# A helical minibinder against Bacillus RNA polymerase sigma-35 factor

The target is the RNA polymerase sigma-35 factor of Bacillus, represented by a sequence that may be a single domain of the protein. All structures and binding effects described here are computed, and none has been measured.

Target sequence: MAIDYVSPTLNQYKALIRKEANLYGDIRIAAVCGDYMKARDLKQEKKLMEVRIRIIEAAFVLKNKNKKEKTTA

Starting design: SPSRRNYAGLSPTEQLDMRLRDIRDEYRSRMRRQIERNLDRFKRDVRRVDAAGLGAAEKRRKKAAALKRLLDNMPGKLPPIAKLRARLN

In silico complex, binder last:
Amino acid sequence: MAIDYVSPTLNQYKALIRKEANLYGDIRIAAVCGDYMKARDLKQEKKLMEVRIRIIEAAFVLKNKNKKEKTTA
Amino acid sequence: SPSRRNYAGLSPTEQLDMRLRDIRDEYRSRMRRQIERNLDRFKRDVRRVDAAGLGAAEKRRKKAAALKRLLDNMPGKLPPIAKLRARLN
Repeated sequence: MAIDYVSPTLNQYKALIRKEANLYGDIRIAAVCGDYMKARDLKQEKKLMEVRIRIIEAAFVLKNKNKKEKTTA
Repeated sequence: SPSRRNYAGLSPTEQLDMRLRDIRDEYRSRMRRQIERNLDRFKRDVRRVDAAGLGAAEKRRKKAAALKRLLDNMPGKLPPIAKLRARLN
């Protein structure tokens, strides 16, 4: 229950971005230590996190579009 | 990269998208910069150890200490479980 994709908040969004950056660091550490299998697995996790970030971005855009910012000229 | 100041003339949807991208880029840049600084320090520590003419065991011990410092200083992570290691006292 960490993320509410129906009513996302900026704090939730920032938390996801921070988690993605932590994965970046873990990937870099694994690679420096020669644990390339771990680096590859972490890259997969980071890719999933990137998808979650895009989903929450789309939720923000959709929420804004559904309100009144959809004025047609 | 700093935020773009050209919000004027964008639709409200485009402004929201740019604002989200600015937030993402700001956090990402800050955390990655700190991570890369820590990695550069680690690489310098390893090079210093390799250049010092130490025996293999001392070399391995100092490299392990450098790695531990790298892990302990990573941004946004909880520190290693130092309390469990303190049991040796």

The 89-residue binder lays its long first helix along a helical face of the target. Near one end, binder Leu16 rests on target Val61 and Asn64, and binder Leu20 on target Tyr13, Glu57 and Phe60. Further along, binder Tyr27, Met31 and Ile35 follow the target surface from Lys14 to Gly25. Binder Arg24, Arg28 and Glu36 form salt bridges with target Glu57, Glu20 and Arg28, respectively. The binder's second helix and the loop after it bring Leu70, Leu71 and Met74 against target Ile29.

Every mutation is in the binder. Each mutant is made from and compared with the working design, the best sequence up to that point.

## 1. Ile23 to Lys

With Ile23 changed to Lys, predicted binding is much weaker. The isoleucine, in the first helix, only grazes target Tyr13, yet the mutant cannot be placed on the target with confidence. A positive charge may be poorly tolerated near target Lys14 and the nonpolar Leu10 and Ile17. The starting sequence remains the working design.

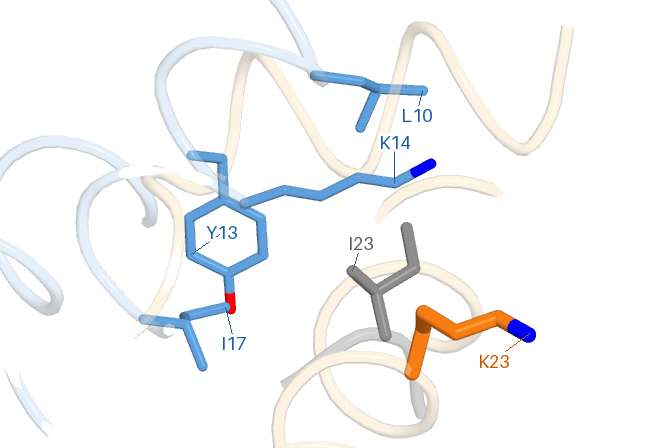
Ile23 to Lys, overlaid on the earlier design's pose, with the old side chain gray, the new one orange, and target Leu10, Tyr13, Lys14 and Ile17 blue. These views use one predicted model apiece and draw its polar contacts as dashes; the discussion ignores those that don't recur across predictions.

## 2. Leu16 to Arg

Mutating Leu16 to Arg is predicted to impair binding severely. The leucine lies against target Val61 and Asn64, whereas the mutant has no reliable binding position. A likely cause is the cost of removing water from a charged group in a largely nonpolar contact. Leu16 stays.

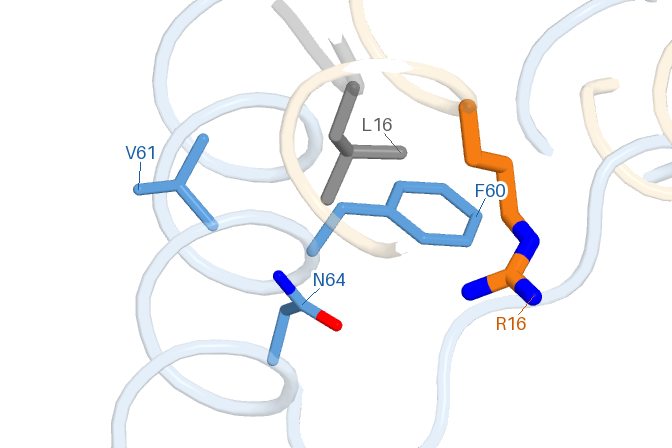
Leu16 to Arg, overlaid on the earlier design's pose, beside target Phe60, Val61 and Asn64.

## 3. Asp17 to Leu and Pro80 to Phe

Together, Asp17 to Leu and Pro80 to Phe give much higher predicted affinity. Neither original residue makes a lasting contact. In the first helix, Leu17 now meets target Glu57 and Val61. In the third, Phe80 settles against target Asp26, Ile29, Ala30 and Lys38, with a backbone hydrogen bond to that aspartate. Target Glu57 also gains a salt bridge with binder Arg21 and loses touch with binder Leu20.

Both mutations plausibly bury more nonpolar surface, and removing the binder's aspartate may ease repulsion from target Glu57, but their shares cannot be separated. This mutant becomes the working design.

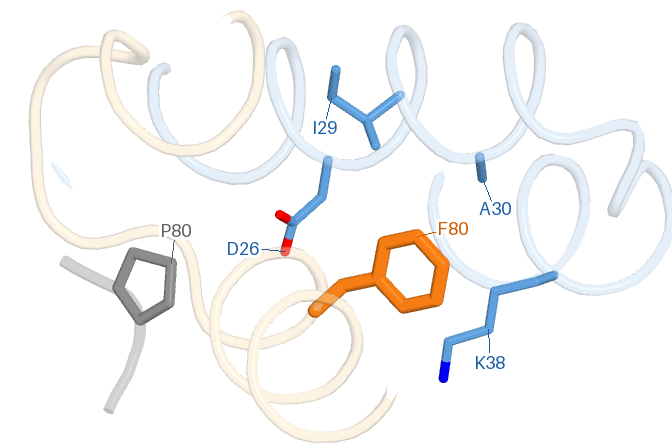
Pro80 to Phe, with the old binder overlaid on the new pose, among target Asp26, Ile29, Ala30 and Lys38.

## 4. Leu17 to Ile and Pro79 to Ser

Leu17 to Ile with Pro79 to Ser leaves predicted binding essentially unchanged. Isoleucine covers target Glu57 and Val61 as leucine does, and serine, like proline, only brushes target Asp26 from the third helix. Position 17 appears to accept either aliphatic shape. Neither mutation is kept.

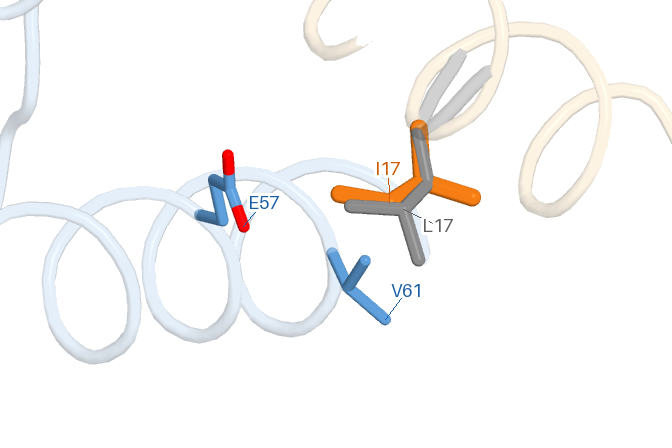
Leu17 to Ile beside target Glu57 and Val61.

## 5. Ile35 to Phe

Changing Ile35 to Phe is expected to hurt considerably. Isoleucine sits over target Tyr24 and Gly25. The ring retains these partners and spreads to target Ala21 and Asn22, while binder Tyr27 loses its contact with that alanine. A glycine lets helices approach closely, so the larger side chain may disturb a snug fit even as it touches more of the target. Ile35 is retained.

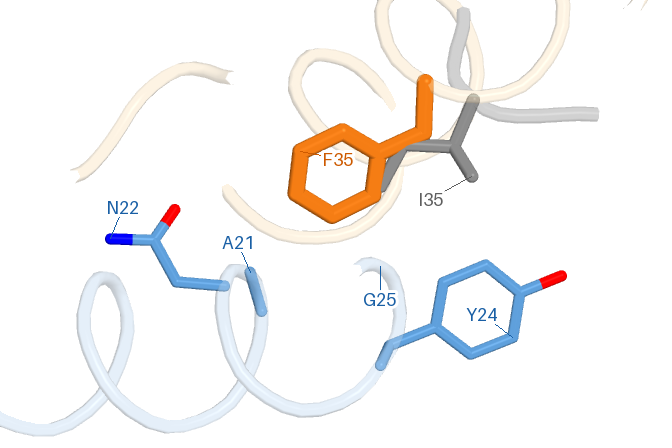
Ile35 to Phe over target Ala21, Asn22, Tyr24 and Gly25.

## 6. Arg32 to Ser and Leu39 to Phe

Predicted affinity is far lower when Arg32 to Ser accompanies Leu39 to Phe. In the working design, Arg32 pairs with target Glu20 and leans on target Tyr24, although it lies near the like charge of target Lys46. Binder Leu39 rests on target Arg28. The mutant yields no dependable pose, so lost contacts at 32 and crowding at 39 are only possible explanations. Both mutations are dropped.

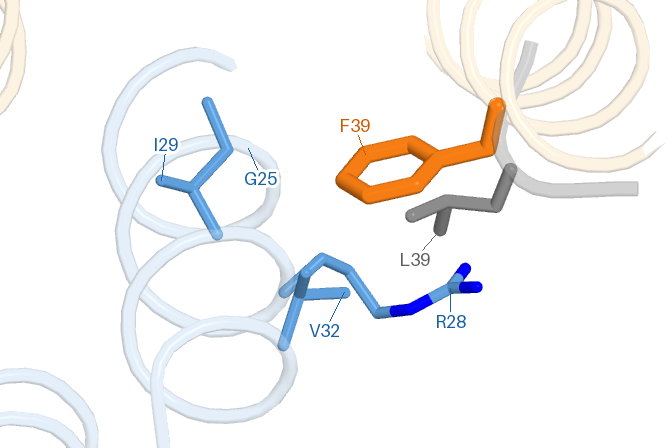
Leu39 to Phe near target Gly25, Arg28, Ile29 and Val32.

## 7. Leu16 to Tyr

The Leu16 to Tyr mutant has weaker predicted binding. Leucine in the working design touches target Phe60 and Asn64, and so does tyrosine. Elsewhere, binder Leu67 parts from target Cys33. The local contacts do not explain the decline, though the site may prefer a compact nonpolar side chain. The leucine is kept.

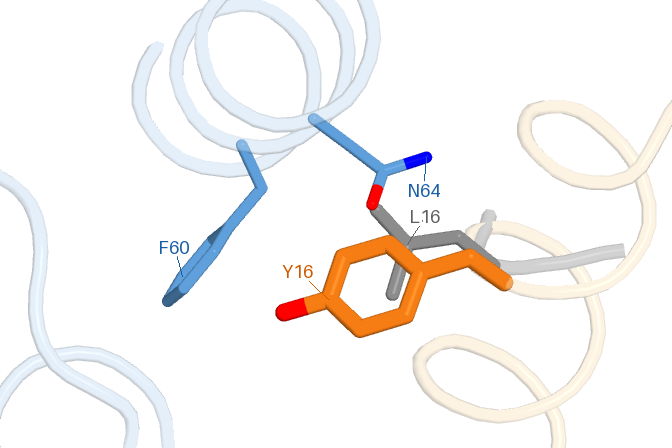
Leu16 to Tyr beside target Phe60 and Asn64.

## 8. Leu39 to Phe and Lys77 to Ile

Combining Leu39 to Phe with Lys77 to Ile is predicted to impair binding greatly. The ring reaches beyond target Arg28 to Ile29 and Val32. In the loop, isoleucine loses the backbone hydrogen bond that Lys77 makes with target Asn22. Binder Tyr27 also trades target Arg18 and Ala21 for Lys14, suggesting that the first helix sits differently. Either mutation could be responsible, and neither is carried forward.

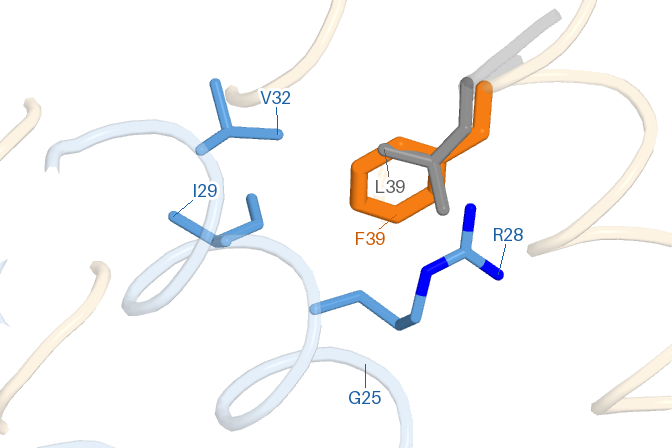
Leu39 to Phe with target Gly25, Arg28, Ile29 and Val32.

## 9. Arg28 to Lys and Lys77 to His

Binder Arg28 to Lys, paired with Lys77 to His, lowers predicted affinity. The new lysine preserves the salt bridge to target Glu20 and also lies against that residue, while histidine preserves the backbone hydrogen bond to target Asn22. The contacts offer no clear cause, although arginine's broad guanidinium group can often engage a carboxylate more fully than lysine's amine. The working design stands.

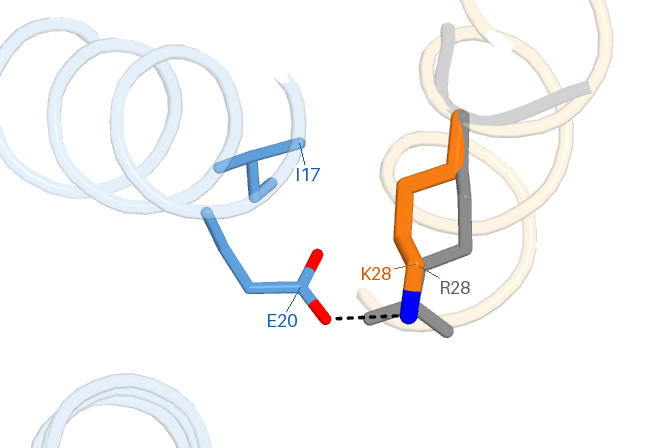
Binder Arg28 to Lys beside target Ile17 and Glu20.

## 10. Leu39 to Phe and Leu71 to Ser

With Leu39 to Phe and Leu71 to Ser, predicted binding is much weaker. Phe39 keeps target Arg28 and adds Ile29, but serine gives up the second-helix leucine's contact with that same isoleucine. Along the first helix, binder Leu16 leaves target Phe60, and binder Tyr27 and Met31 alter their contacts.

All three mutants carrying Phe39 fare very poorly, which casts suspicion on the ring, although it always comes with another mutation. This pair is set aside.

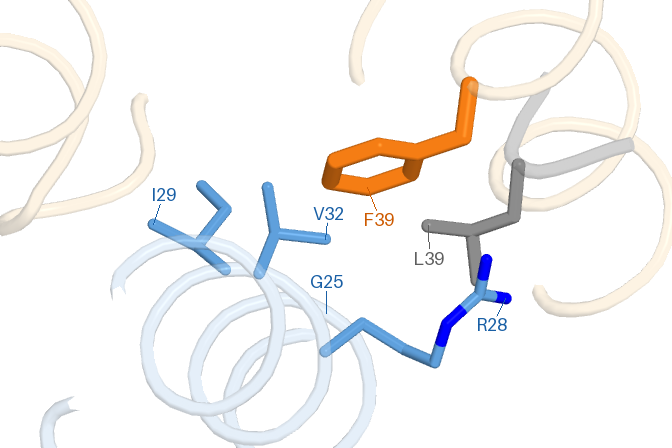
Leu39 to Phe facing target Gly25, Arg28, Ile29 and Val32.

## 11. Tyr27 to Ser and Arg32 to Leu

Tyr27 to Ser together with Arg32 to Leu is expected to hurt badly. Tyrosine covers target Ile17, Arg18 and Ala21, whereas serine scarcely reaches the isoleucine. Leu32 stays on target Tyr24 and removes the charge near target Lys46, but forfeits the salt bridge to target Glu20. Lost packing, lost charge pairing or both may weaken the middle of the interface. Neither change is adopted.

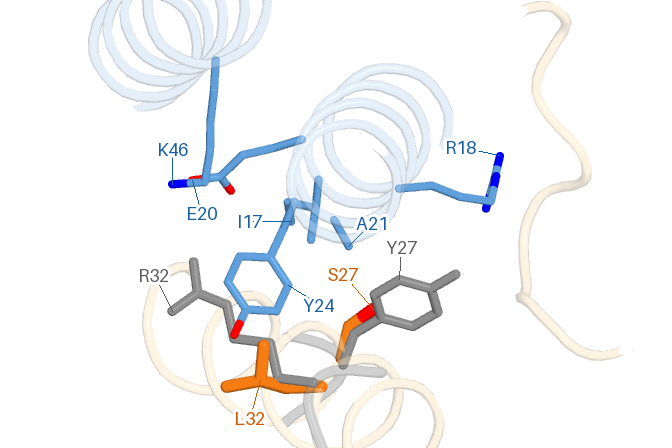
Tyr27 to Ser and Arg32 to Leu with target Ile17, Arg18, Glu20, Ala21, Tyr24 and Lys46.

## 12. Tyr27 to Ile

When Tyr27 is changed to Ile, predicted binding is stronger. Where the ring spans target Ile17, Arg18 and Ala21, isoleucine rests on target Lys14 and Ile17. Its neighbors gain contacts: binder Ile23 with target Leu10 and Lys14, and binder Met31 with target Arg18. A smaller side chain that is still hydrophobic seems to let this stretch of helix fit more closely. Ile27 joins the working design.

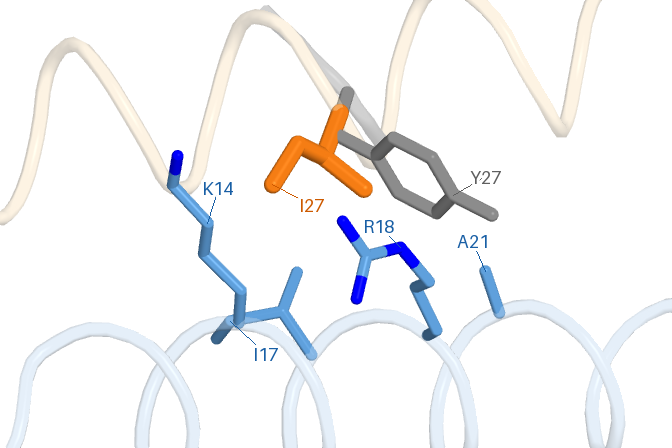
Tyr27 to Ile among target Lys14, Ile17, Arg18 and Ala21.

## 13. Ile23 to Arg and Leu70 to Glu

Ile23 to Arg with Leu70 to Glu is predicted to impair binding. Arginine replaces packing against target Leu10 and Lys14 with a positive charge beside that lysine. Glutamate fails to hold the leucine's contact with target Ile29, and nearby binder Leu67 and Met74 lose target Cys33 and Gly25, respectively. Each mutation puts charge into a nonpolar contact, so both may contribute. They are discarded.

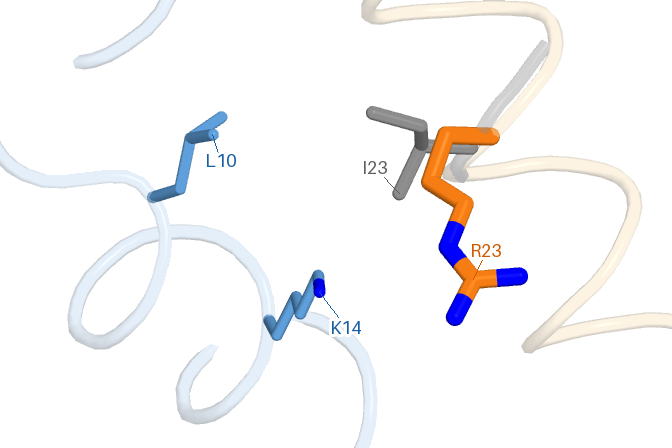
Ile23 to Arg beside target Leu10 and Lys14.

## 14. Arg24 to Met and Pro80-derived Phe to His

Predicted affinity is much lower for Arg24 to Met combined with Phe80 to His. In the working design, Arg24 lies across target Tyr13 and Ile17 and pairs with target Glu57, while Phe80 covers target Ile29, Ala30 and Lys38. The mutant's placement is too uncertain to assign contacts. Methionine cannot form a salt bridge, and histidine is smaller and more polar than phenylalanine, so either could be at fault. Arg24 and Phe80 remain.

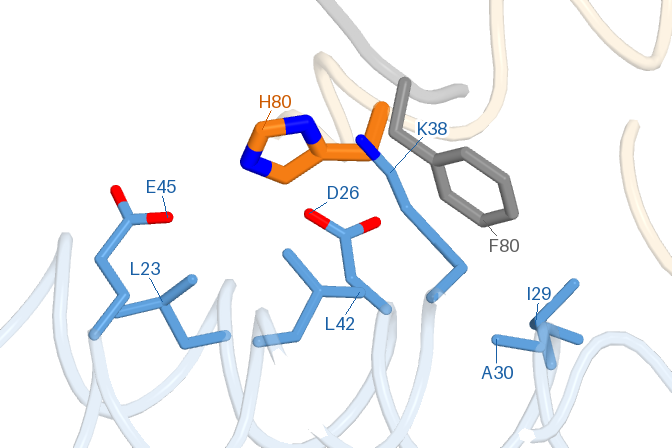
Phe80 to His amid target residues including Asp26, Ile29, Ala30, Lys38 and Leu42.

## 15. Arg32 to Tyr and Leu78 to Ser

Arg32 to Tyr with Leu78 to Ser is predicted to improve binding. Tyrosine keeps the arginine's contact with target Tyr24, adds target Ala21 and hydrogen-bonds to target Glu20, without placing a positive charge near target Lys46. In the loop, serine exchanges the leucine's packing against target Asn22, Leu23 and Asp26 for a hydrogen bond to that aspartate, which also loses its packing with binder Ile81.

Hydroxyl groups plausibly suit both acidic partners, but the gain can be credited only to the pair. Both mutations enter the working design.

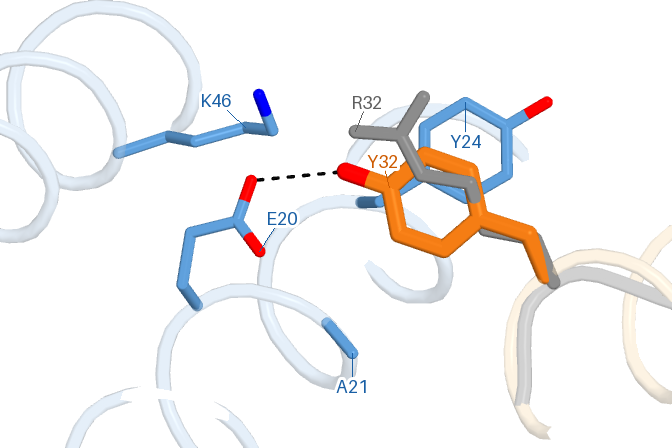
Arg32 to Tyr with target Glu20, Ala21, Tyr24 and Lys46.

## 16. Phe42 to Tyr and Ile81 to Gln

Phe42 to Tyr and Ile81 to Gln together make little difference to predicted affinity. Either ring rests on target Val32. In the third helix, glutamine hydrogen-bonds to target Asp26, which isoleucine only skims. The new bond may simply replace one with water, for little net benefit. The working design is unchanged.

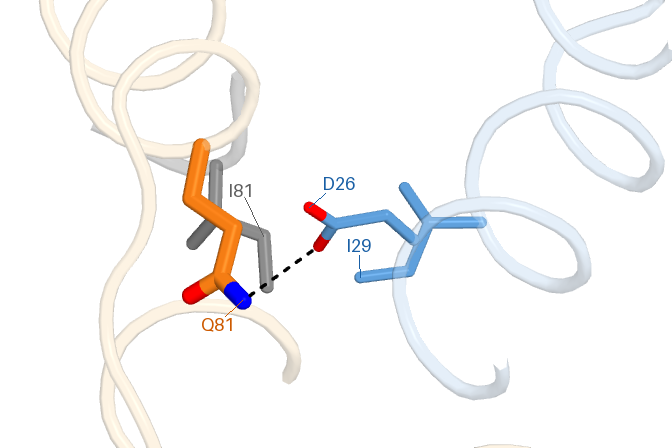
Ile81 to Gln near target Asp26 and Ile29.

## 17. Arg28 to Pro and Ile81 to Met

Changing binder Arg28 to Pro and Ile81 to Met makes predicted binding far weaker. The salt bridge to target Glu20 disappears, and methionine finds no stable partner where isoleucine grazes target Asp26. The binder shifts, separating its Thr13 from target Val61 and its Arg21 from target Glu57. Proline lacks the backbone hydrogen that a helix relies on and may distort the first helix, though its effect is not isolated. Neither mutation is kept.

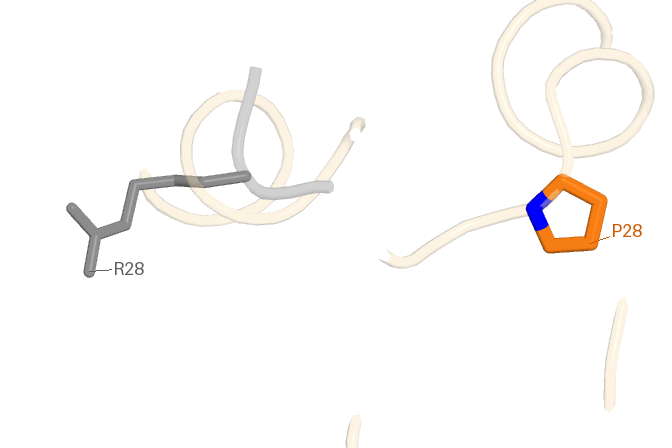
Binder Arg28 to Pro, with the old binder overlaid on the new pose.

## The final design

Mutant 15 is the best of the series, with a confidently modelled interface and much stronger predicted binding than the starting design. It carries Asp17 to Leu, Tyr27 to Ile, Arg32 to Tyr, Leu78 to Ser and Pro80 to Phe.

Final sequence: SPSRRNYAGLSPTEQLLMRLRDIRDEIRSRMYRQIERNLDRFKRDVRRVDAAGLGAAEKRRKKAAALKRLLDNMPGKSPFIAKLRARLN

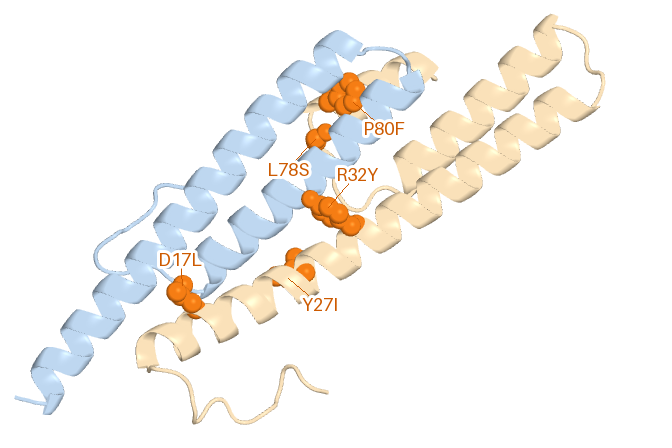
The final complex, with the target pale blue, the binder pale orange and the side chains that differ from the start as orange spheres.

## What the target wants from a binder

The predictions favor a stripe of medium-sized aliphatic side chains along the binder's first helix. Leu16, Leu or Ile at 17, and Leu20 cover the region around target Phe60 and Val61. Binder Ile23 and Ile27 fit the patch formed by target Leu10, Lys14 and Ile17, and binder Ile35 and Leu39 continue across target Gly25 and Arg28. A second nonpolar cluster, binder Leu70, Leu71, Met74 and the aromatic Phe80, surrounds target Ile29.

The favored polar residues have complementary partners. Binder Arg21 pairs with target Glu57, binder Arg28 and Tyr32 with target Glu20, and binder Ser78 with target Asp26.

Single mutations argue against positive charge at binder positions 16 and 23, and against aromatic bulk at 16, 27 and 35. Paired mutations, with less certainty, argue against Phe at 39, Ser at 27 or 32, polar replacements at 70, 71 or 80, loss of the arginines at 24 and 28, and proline within the first helix. Overall, the predictions favor side chains that fit the surface and let their neighbors pack, over those that merely reach more of it.